Mutations in a minibinder against a DUF2017 family protein

The target is a DUF2017 family protein from Acidimicrobiia.

Target sequence: MPGARFRPGPDGIRVNLRDHERAGLAAILEQFRQLLVGGKDPSLLRFQPPVHIHDRRASDEFWEMTGDSLLRHRLEAIDTVEAGLDGAPLDDDGVAAWMQTINSVRLYLGNTLEVGAATFNPPQEGEQPQEAARYVLYEWLGGLLDQLVAVAASDLPPGTDD

Starting binder sequence: NPEEEAEEEYEEIKSFLLDMLNSKSDRRRLILFLPAFHDYIKEKEEFFRKKYGPKEAEEAIEKFKKKFLKLGIKVYKKIKKKER

Computed backbone of the complex, before any changes:
């Protein structure tokens, strides 16, 4: 279909961005990488899900032990998204990396624009041009994520164990 | 046994996420949780490789990575549907 940004294929899902979209996303990813390396990780809220649901202390110890590993995994996820932009097909790990990274950038953009956690409101007239550009980017990334999820869901076998 | 341990953790996480989907106050947290969910899976892969050795752990890891991705997609779609 015209305008599709992700296409299923025999080796995995292929990324089908226009040249300026690919370049724009690559620039955003590099900016986000620099934010993560600089020790300000806006995608890490203080929400730490219980990894041992019946043992809160074990869950807290798990997250305390894994902080540097989390940074490394997020940087590796960015590398995976960049490989997809360069033509690498997305397998299951690639789809997960894309979902993680795109959603993390969206959360960063939403927090930077001081919008509510659940909604990203359009900028009001008279706001700075950077605010308007960030809103457009936030919405575009949400659309990409919706398309990826739709393609990935149709590529999975129907599960009787759902 | 690594497959049994991975299955137990998957079922606990699945139950936790499904309970959060039924709470209106937790939908925003689920959107934020998806990045942490991927991080959790990567950390558990490394933990399983250390605990059981790479050969024995790999079958368990590969079996449940598909389930985790499928669960993440299902949760995302339900969050988006309920936001309308």
């Amino acid at each position: 279909m015209p305008g599709a940004r992700f296409r299923p294929g025999p080796d995995g899902i292929r990324v089908n961005l226009r040249d300026h979209e690919r370049a724009g996303l690559a620039a955003i990813l590099e900016q986000f990488r620099q934010l993560l390396v600089g020790g300000k990780d806006p995608s890490l809220l203080r929400f730490q899900p219980p990894v041992h649901i019946h043992d809160r202390r074990a869950s807290d110890e798990f997250w305390e032990m894994t902080g540097d590993s989390l940074l490394r995994h997020r940087l590796e996820a960015i590398d995976t998204v960049e490989a997809g932009l360069d033509g690498a097909p997305l397998d299951d790990d690639g789809v997960a990396a894309w979902m993680q990274t795109i959603n993390s950038v969206r959360l960063y953009l939403g927090n930077t624009l001081e919008v509510g956690a659940a909604t990203f409101n359009p900028p009001q007239e008279g706001e700075q041009p950077q605010e308007a550009a960030r809103y457009v980017l936030y919405e575009w990334l949400g659309g990409l994520l919706d398309q990826l999820v739709a393609v990935a869901a149709s590529d999975l076998p129907p599960g009787t164990d759902d | 046994n690594p497959e049994e341990e991975a299955e137990e953790e998957y079922e606990e996480i699945k139950s936790f996420l499904l309970d959060m989907l039924n709470s209106k106050s937790d939908r925003r947290r689920l959107i934020l949780f998806l990045p942490a969910f991927h991080d959790y899976i990567k950390e558990k892969e490394e933990f399983f490789r250390k605990k059981y050795g790479p050969k024995e752990a790999e079958e368990a890891i590969e079996k449940f990575k598909k389930k985790f991705l499928k669960l993440g997609i299902k949760v995302y779609k339900k969050i988006k549907k309920k936001e309308r």

All structures and binding effects described here come from computation rather than measurement.

The first mutant, S15E, changes a serine in the binder's first helix that has no lasting contact with the target. It is predicted to bind better and becomes the current lead. Glu15 makes no lasting contact either, although binder Pro35 now meets target Leu107. The benefit may be indirect, since glutamate favors a helix more than serine does.

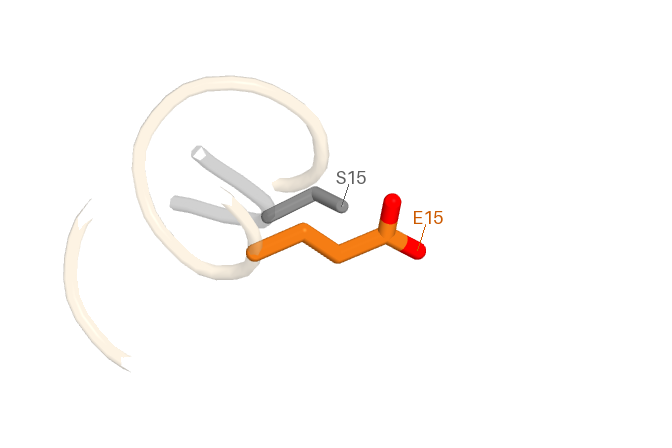
S15E, with no target residue near enough to draw; close-ups show old side chains in gray, new ones in orange and target residues in blue. In every panel, a dashed line is a polar contact in that particular model; only those that persist from model to model count as bonds in the text.

I31L/Y76K/K77I alters Ile31 in the binder's second helix, which lies against target Leu107 and hydrogen-bonds through its backbone to Asn103. In the third helix, binder Tyr76 touches target Leu145, Asp146 and Val149, and binder Lys77 shares Val149. The mutant is predicted to bind far worse, and no reliable arrangement emerges. Replacing a ring with a charge on a largely hydrophobic patch is one possible cause.

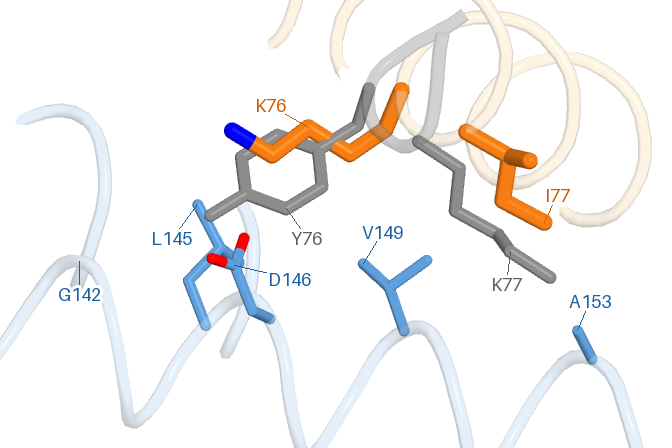
Y76K and K77I beside target Leu145, Asp146 and Val149.

In R29W/D39T/K65Y, binder Arg29 only grazes target Phe47, while binder Asp39 and Lys65 form salt bridges with target Arg74 and Asp93, respectively. Asp39 also hydrogen-bonds to target Gln100. This mutant falls far behind in the prediction and cannot be placed with confidence. Neither new side chain at 39 or 65 can form a salt bridge, but no single mutation can be blamed.

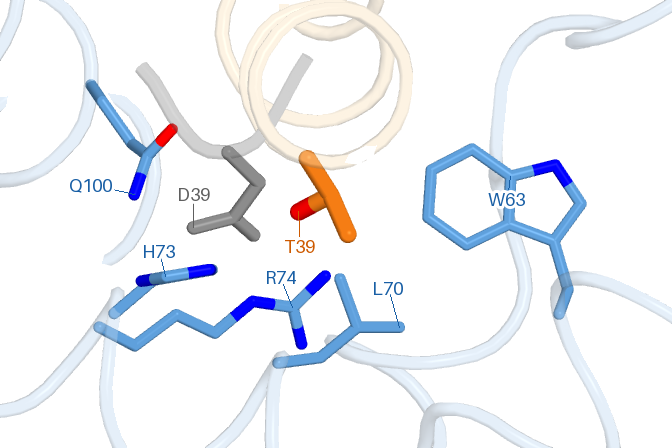
D39T overlaid on the earlier design's pose, near target Leu70, Arg74 and Gln100.

E12L/D39A/E43D changes binder Asp39 along with Glu12, which rests on target Ile53, and Glu43, which touches target Phe62 and hydrogen-bonds to Ser69 and His73. Predicted binding is about the same, so the current lead stays. The binder shifts, bringing its Leu12 to target Ala58 and its Ala39 to Leu70 and His73. Binder Asp43 keeps the hydrogen bonds and adds a salt bridge to target Arg72. The bridge from position 39 thus seems dispensable when other contacts compensate.

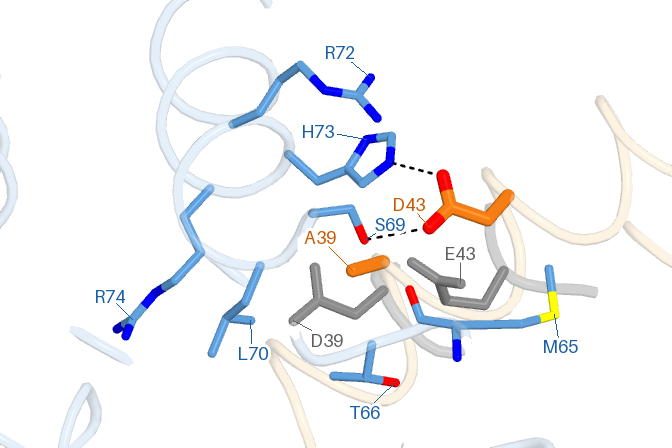
E43D and D39A with target Ser69, Leu70, Arg72 and His73.

L34F/F37M/L69F exchanges hydrophobic residues: binder Leu34 touches target Asn103, Phe37 touches Ala96 and bonds through its backbone to Gln100, and Leu69 touches Asp92 and Val95. Predicted binding is much worse, with the binder's position uncertain. Rigid rings may fit poorly where the leucines sit.

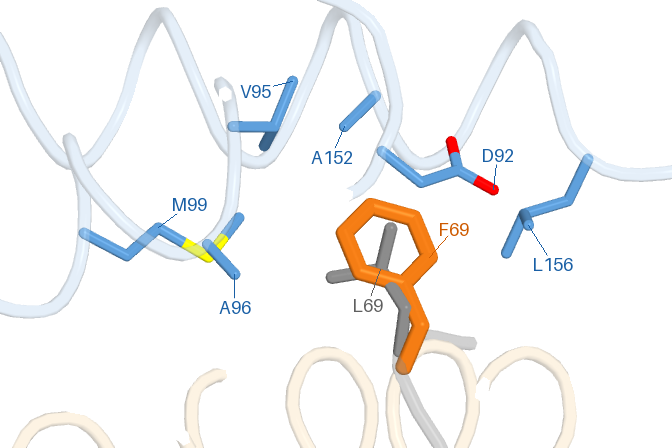
L69F beside target Asp92, Val95 and Ala96.

The single mutation E12F puts a ring in place of the binder glutamate that rests on target Ile53. It comes out behind in the prediction. Without a dependable model of the complex, contacts cannot explain why.

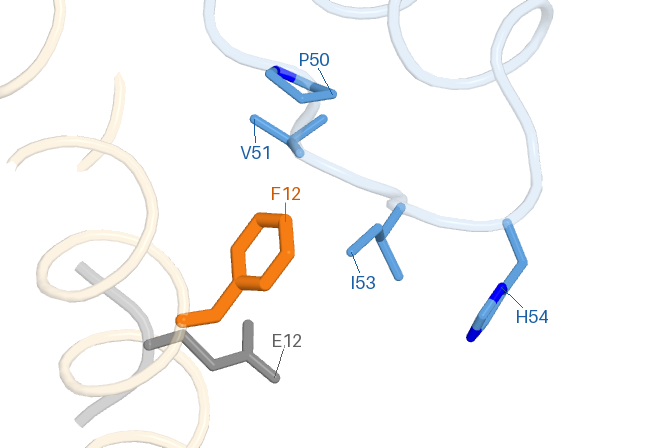
E12F near target Pro50, Val51 and Ile53.

R28F/F33Y/F37N involves binder Arg28, which brushes target Gly116, Phe33, which lies against Phe47 and Pro49, and Phe37, beside Ala96. The mutant is predicted to bind worse and finds no well-defined placement. Added polarity at hydrophobic contacts may contribute.

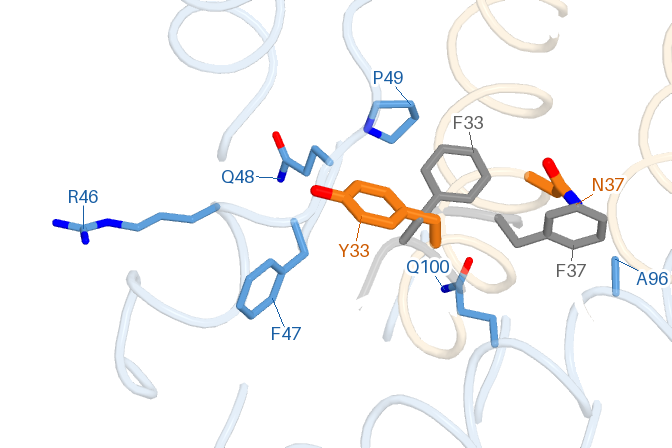
F33Y and F37N with target Phe47, Pro49, Ala96 and Gln100.

E43M/Y76V/K81R replaces binder Glu43, partner of target Ser69 and His73, Tyr76, on the patch around target Leu145, and Lys81, which has no persistent contact. The prediction puts it far behind, and its binding arrangement is unresolved. Methionine cannot reproduce the glutamate's hydrogen bonds and valine covers less surface than a ring, so either could matter.

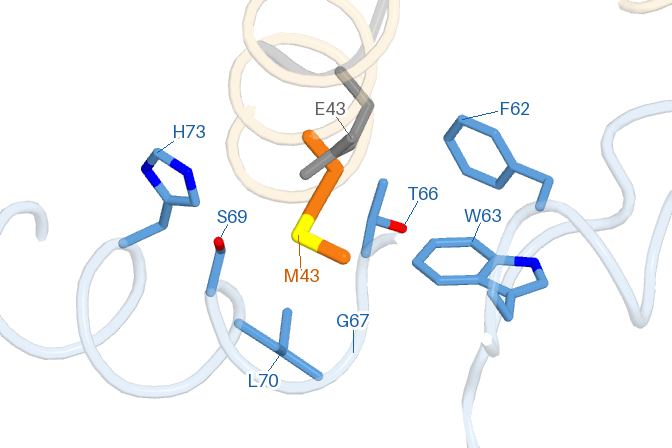
E43M among target Phe62, Ser69 and His73.

F33L/L34E/E43P also changes binder Glu43, together with Phe33, on target Phe47 and Pro49, and Leu34, on Asn103. It is predicted to bind far worse, with no trustworthy model of its contacts. Proline removes the hydrogen-bonding side chain and probably distorts the second helix.

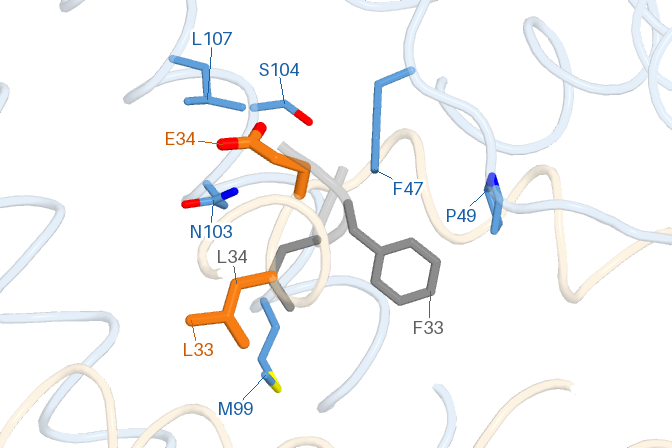
L34E and F33L overlaid on the earlier design's pose, near target Phe47, Pro49 and Asn103.

E12F/D39S/Y76F revisits binder Glu12, on target Ile53, Asp39, bridged to Arg74, and Tyr76, hydrogen-bonded to Asp146. This mutant comes out far ahead in the prediction and becomes the current lead. The binder shifts, and its Phe12 reaches target Ala58 and Phe62. Binder Ser39 hydrogen-bonds to target Ser69 and touches Leu70 and His73, while binder Phe76 keeps the Leu145, Asp146 and Val149 contacts without the hydroxyl. Since E12F alone fares worse, its effect evidently depends on its companions. The binder also shifts with alanine at 39, so a small residue there may allow it to settle differently.

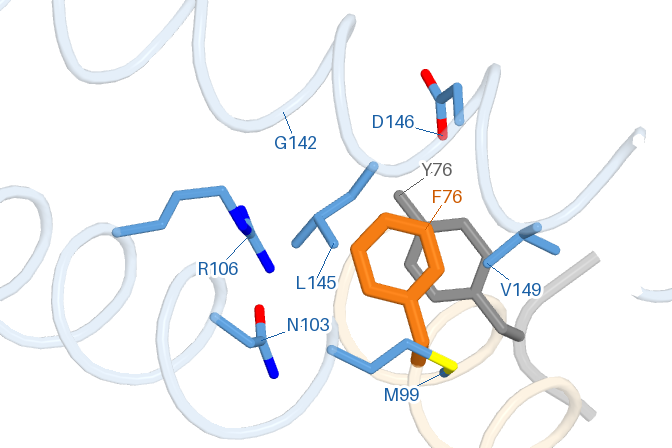
Y76F against target Leu145, Asp146 and Val149.

In L30F/P35E/K44L, binder Leu30 skims target Leu107, Pro35 lies against Arg74 and Gln100, and Lys44 rests on Met65. Predicted binding is far worse. The binder moves again, its Glu35 meeting target Ser104 and Leu107 while its Phe30 and Leu44 find no stable partner. Binder Phe12 also leaves target Ala58, suggesting that the favorable placement has been disturbed.

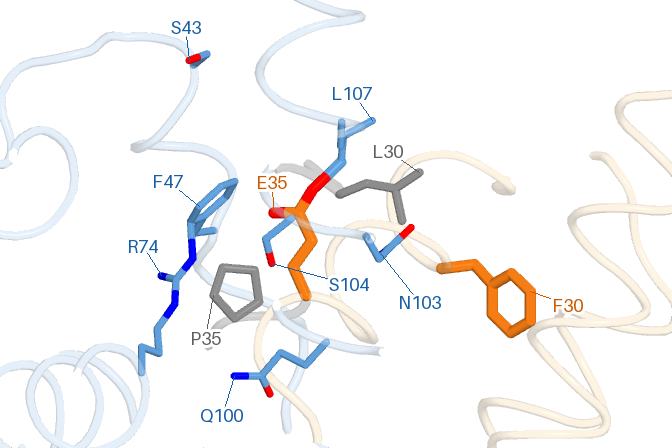
P35E and L30F with target Arg74, Gln100, Ser104 and Leu107.

F33L/G72Q/K80R changes binder Phe33, now against target Pro49 and Trp63, Gly72, just within reach of Met99, and Lys80, bridged to Asp146. The mutant is predicted to bind better, and these mutations are carried forward in the current lead. Binder Leu33 meets target Val51, and binder Gln72 hydrogen-bonds to target Gln100. Binder Arg80 keeps the bridge, lies along target Leu145 and bonds to the Gly142 backbone, despite the like charge of target Arg106 nearby. Glutamine and arginine plausibly help by offering more hydrogen-bonding groups, though no mutation is tested alone.

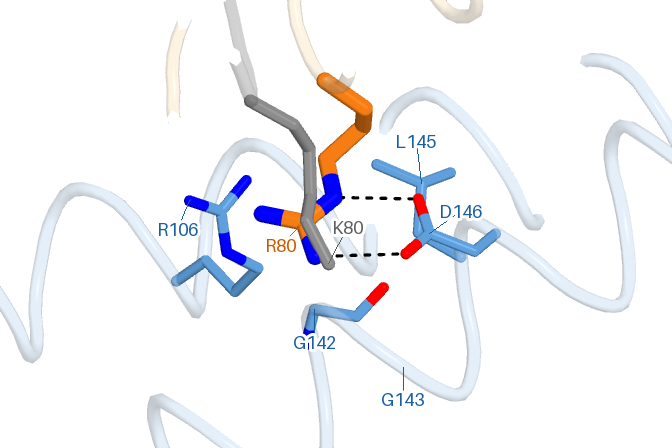
K80R with target Arg106, Gly142, Leu145 and Asp146.

K42N replaces a lysine in the binder's second helix that lies along target His73 and forms a salt bridge with Asp93. It falls behind in the prediction. Binder Asn42 loses the bridge and scarcely reaches target His73, which suggests that the lysine's length and charge are useful here.

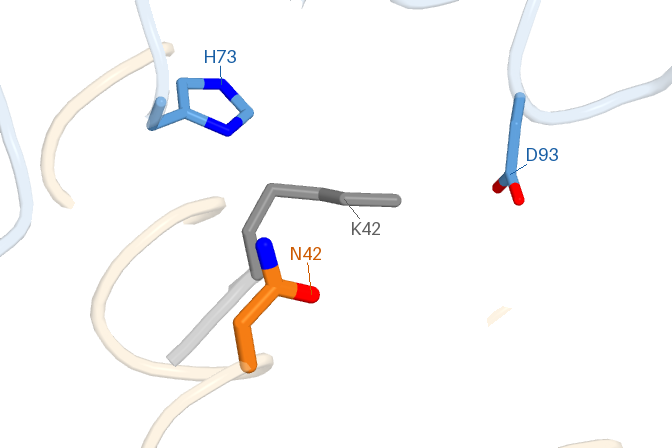
K42N beside target His73 and Asp93.

F37Y/K42R/E83K alters the same lysine, plus binder Phe37, now on target Val51 and Phe62, and Glu83, bridged to Arg106. It is predicted to bind much worse. Binder Arg42 preserves the lysine's contacts, but Tyr37 retains only a glancing contact with target Val51. Binder Lys83 hydrogen-bonds to target Tyr138 yet faces the positive Arg106. Lost hydrophobic contact and charge repulsion are the likelier causes.

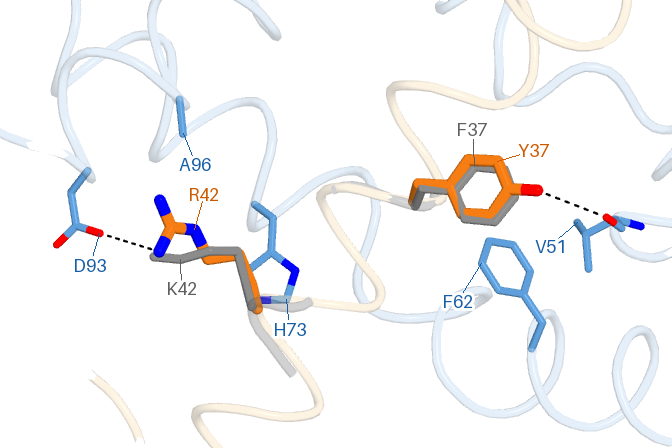
K42R and F37Y with target Val51, Phe62, His73 and Asp93.

In L32Y/H38E/K42L, binder Leu32 lies on the target loop from Leu113 to Val115, His38 touches Ala96 and Gln100, and Lys42 pairs with Asp93. The mutant comes out behind in the prediction. Binder Tyr32 moves to target Phe47, Pro49 and Leu107, and binder Glu38 hydrogen-bonds to target His73 and Gln100. These gains apparently do not offset the losses, which include the salt bridge at 42, as in K42N.

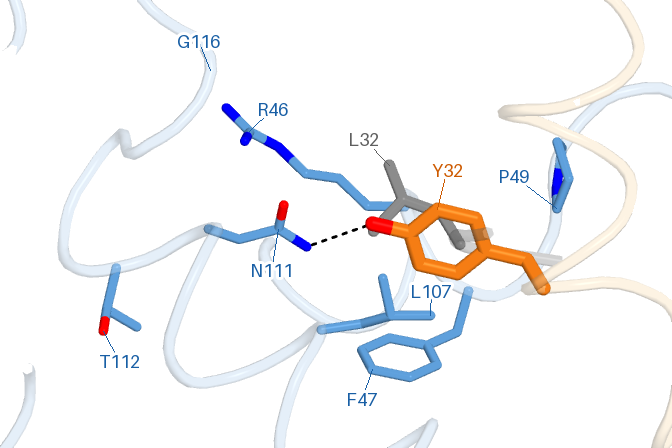
L32Y among target Phe47, Pro49, Leu107 and Asn111.

F16V/Y40S/Q72Y changes binder Phe16, on target Val51, His52 and Ala58, Tyr40, on Phe62, Met65 and Thr66, and Gln72, bonded to Gln100. Predicted binding is worse. Binder Val16 loses target Ala58, Ser40 keeps only Phe62, and Tyr72 touches Ala96 without the hydrogen bond. The smaller residues at 16 and 40 probably leave target surface uncovered.

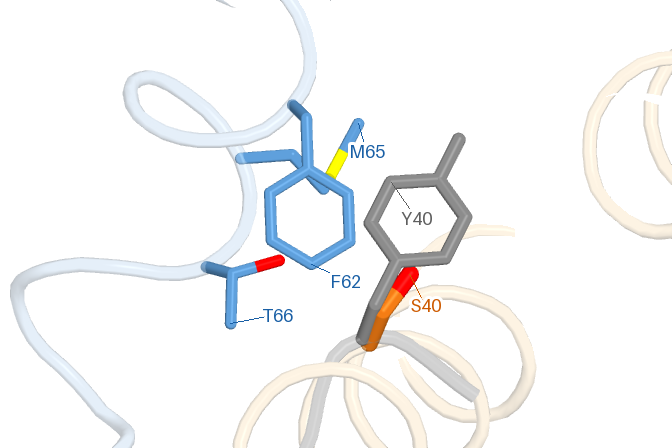
Y40S beside target Phe62, Met65 and Thr66.

The best design overall carries E12F/S15E/F33L/D39S/G72Q/Y76F/K80R. It is predicted to bind far better than the starting binder, with a confidently modelled interface.

Final binder sequence: NPEEEAEEEYEFIKEFLLDMLNSKSDRRRLILLLPAFHSYIKEKEEFFRKKYGPKEAEEAIEKFKKKFLKLQIKVFKKIRKKER

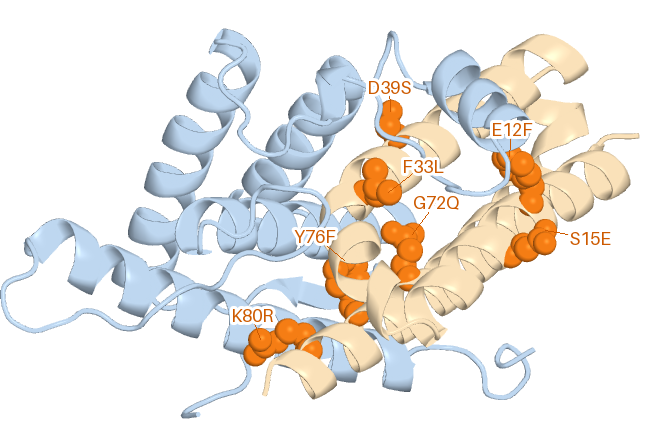
The whole final complex, with the target in pale blue, the binder in pale orange and side chains that differ from the start as orange spheres.

The predictions favor a binder that covers two largely hydrophobic areas, although most of the evidence comes from combined mutations. Aromatic side chains at binder positions 16, 37 and 40 suit the target surface from Val51 to Thr66, joined by leucine at 33 and, in combination with D39S/Y76F, phenylalanine at 12. Binder Ile73 and Phe76 cover the area around target Met99, Leu145 and Ala152.

Between and around these areas, the favored binder has a small residue at 39, an acid at 43 for target Ser69, Arg72 and His73, and glutamine at 72 for target Gln100. Its charges complement the target's, with Lys42 facing Asp93, Arg80 facing Asp146 and Glu83 facing Arg106. The predictions argue against removing the charge at 42 and, less directly, against shrinking the rings at 16, 40 or 76, adding polarity at 37, replacing Pro35, putting a nonpolar residue at 43 or placing a positive charge at 83.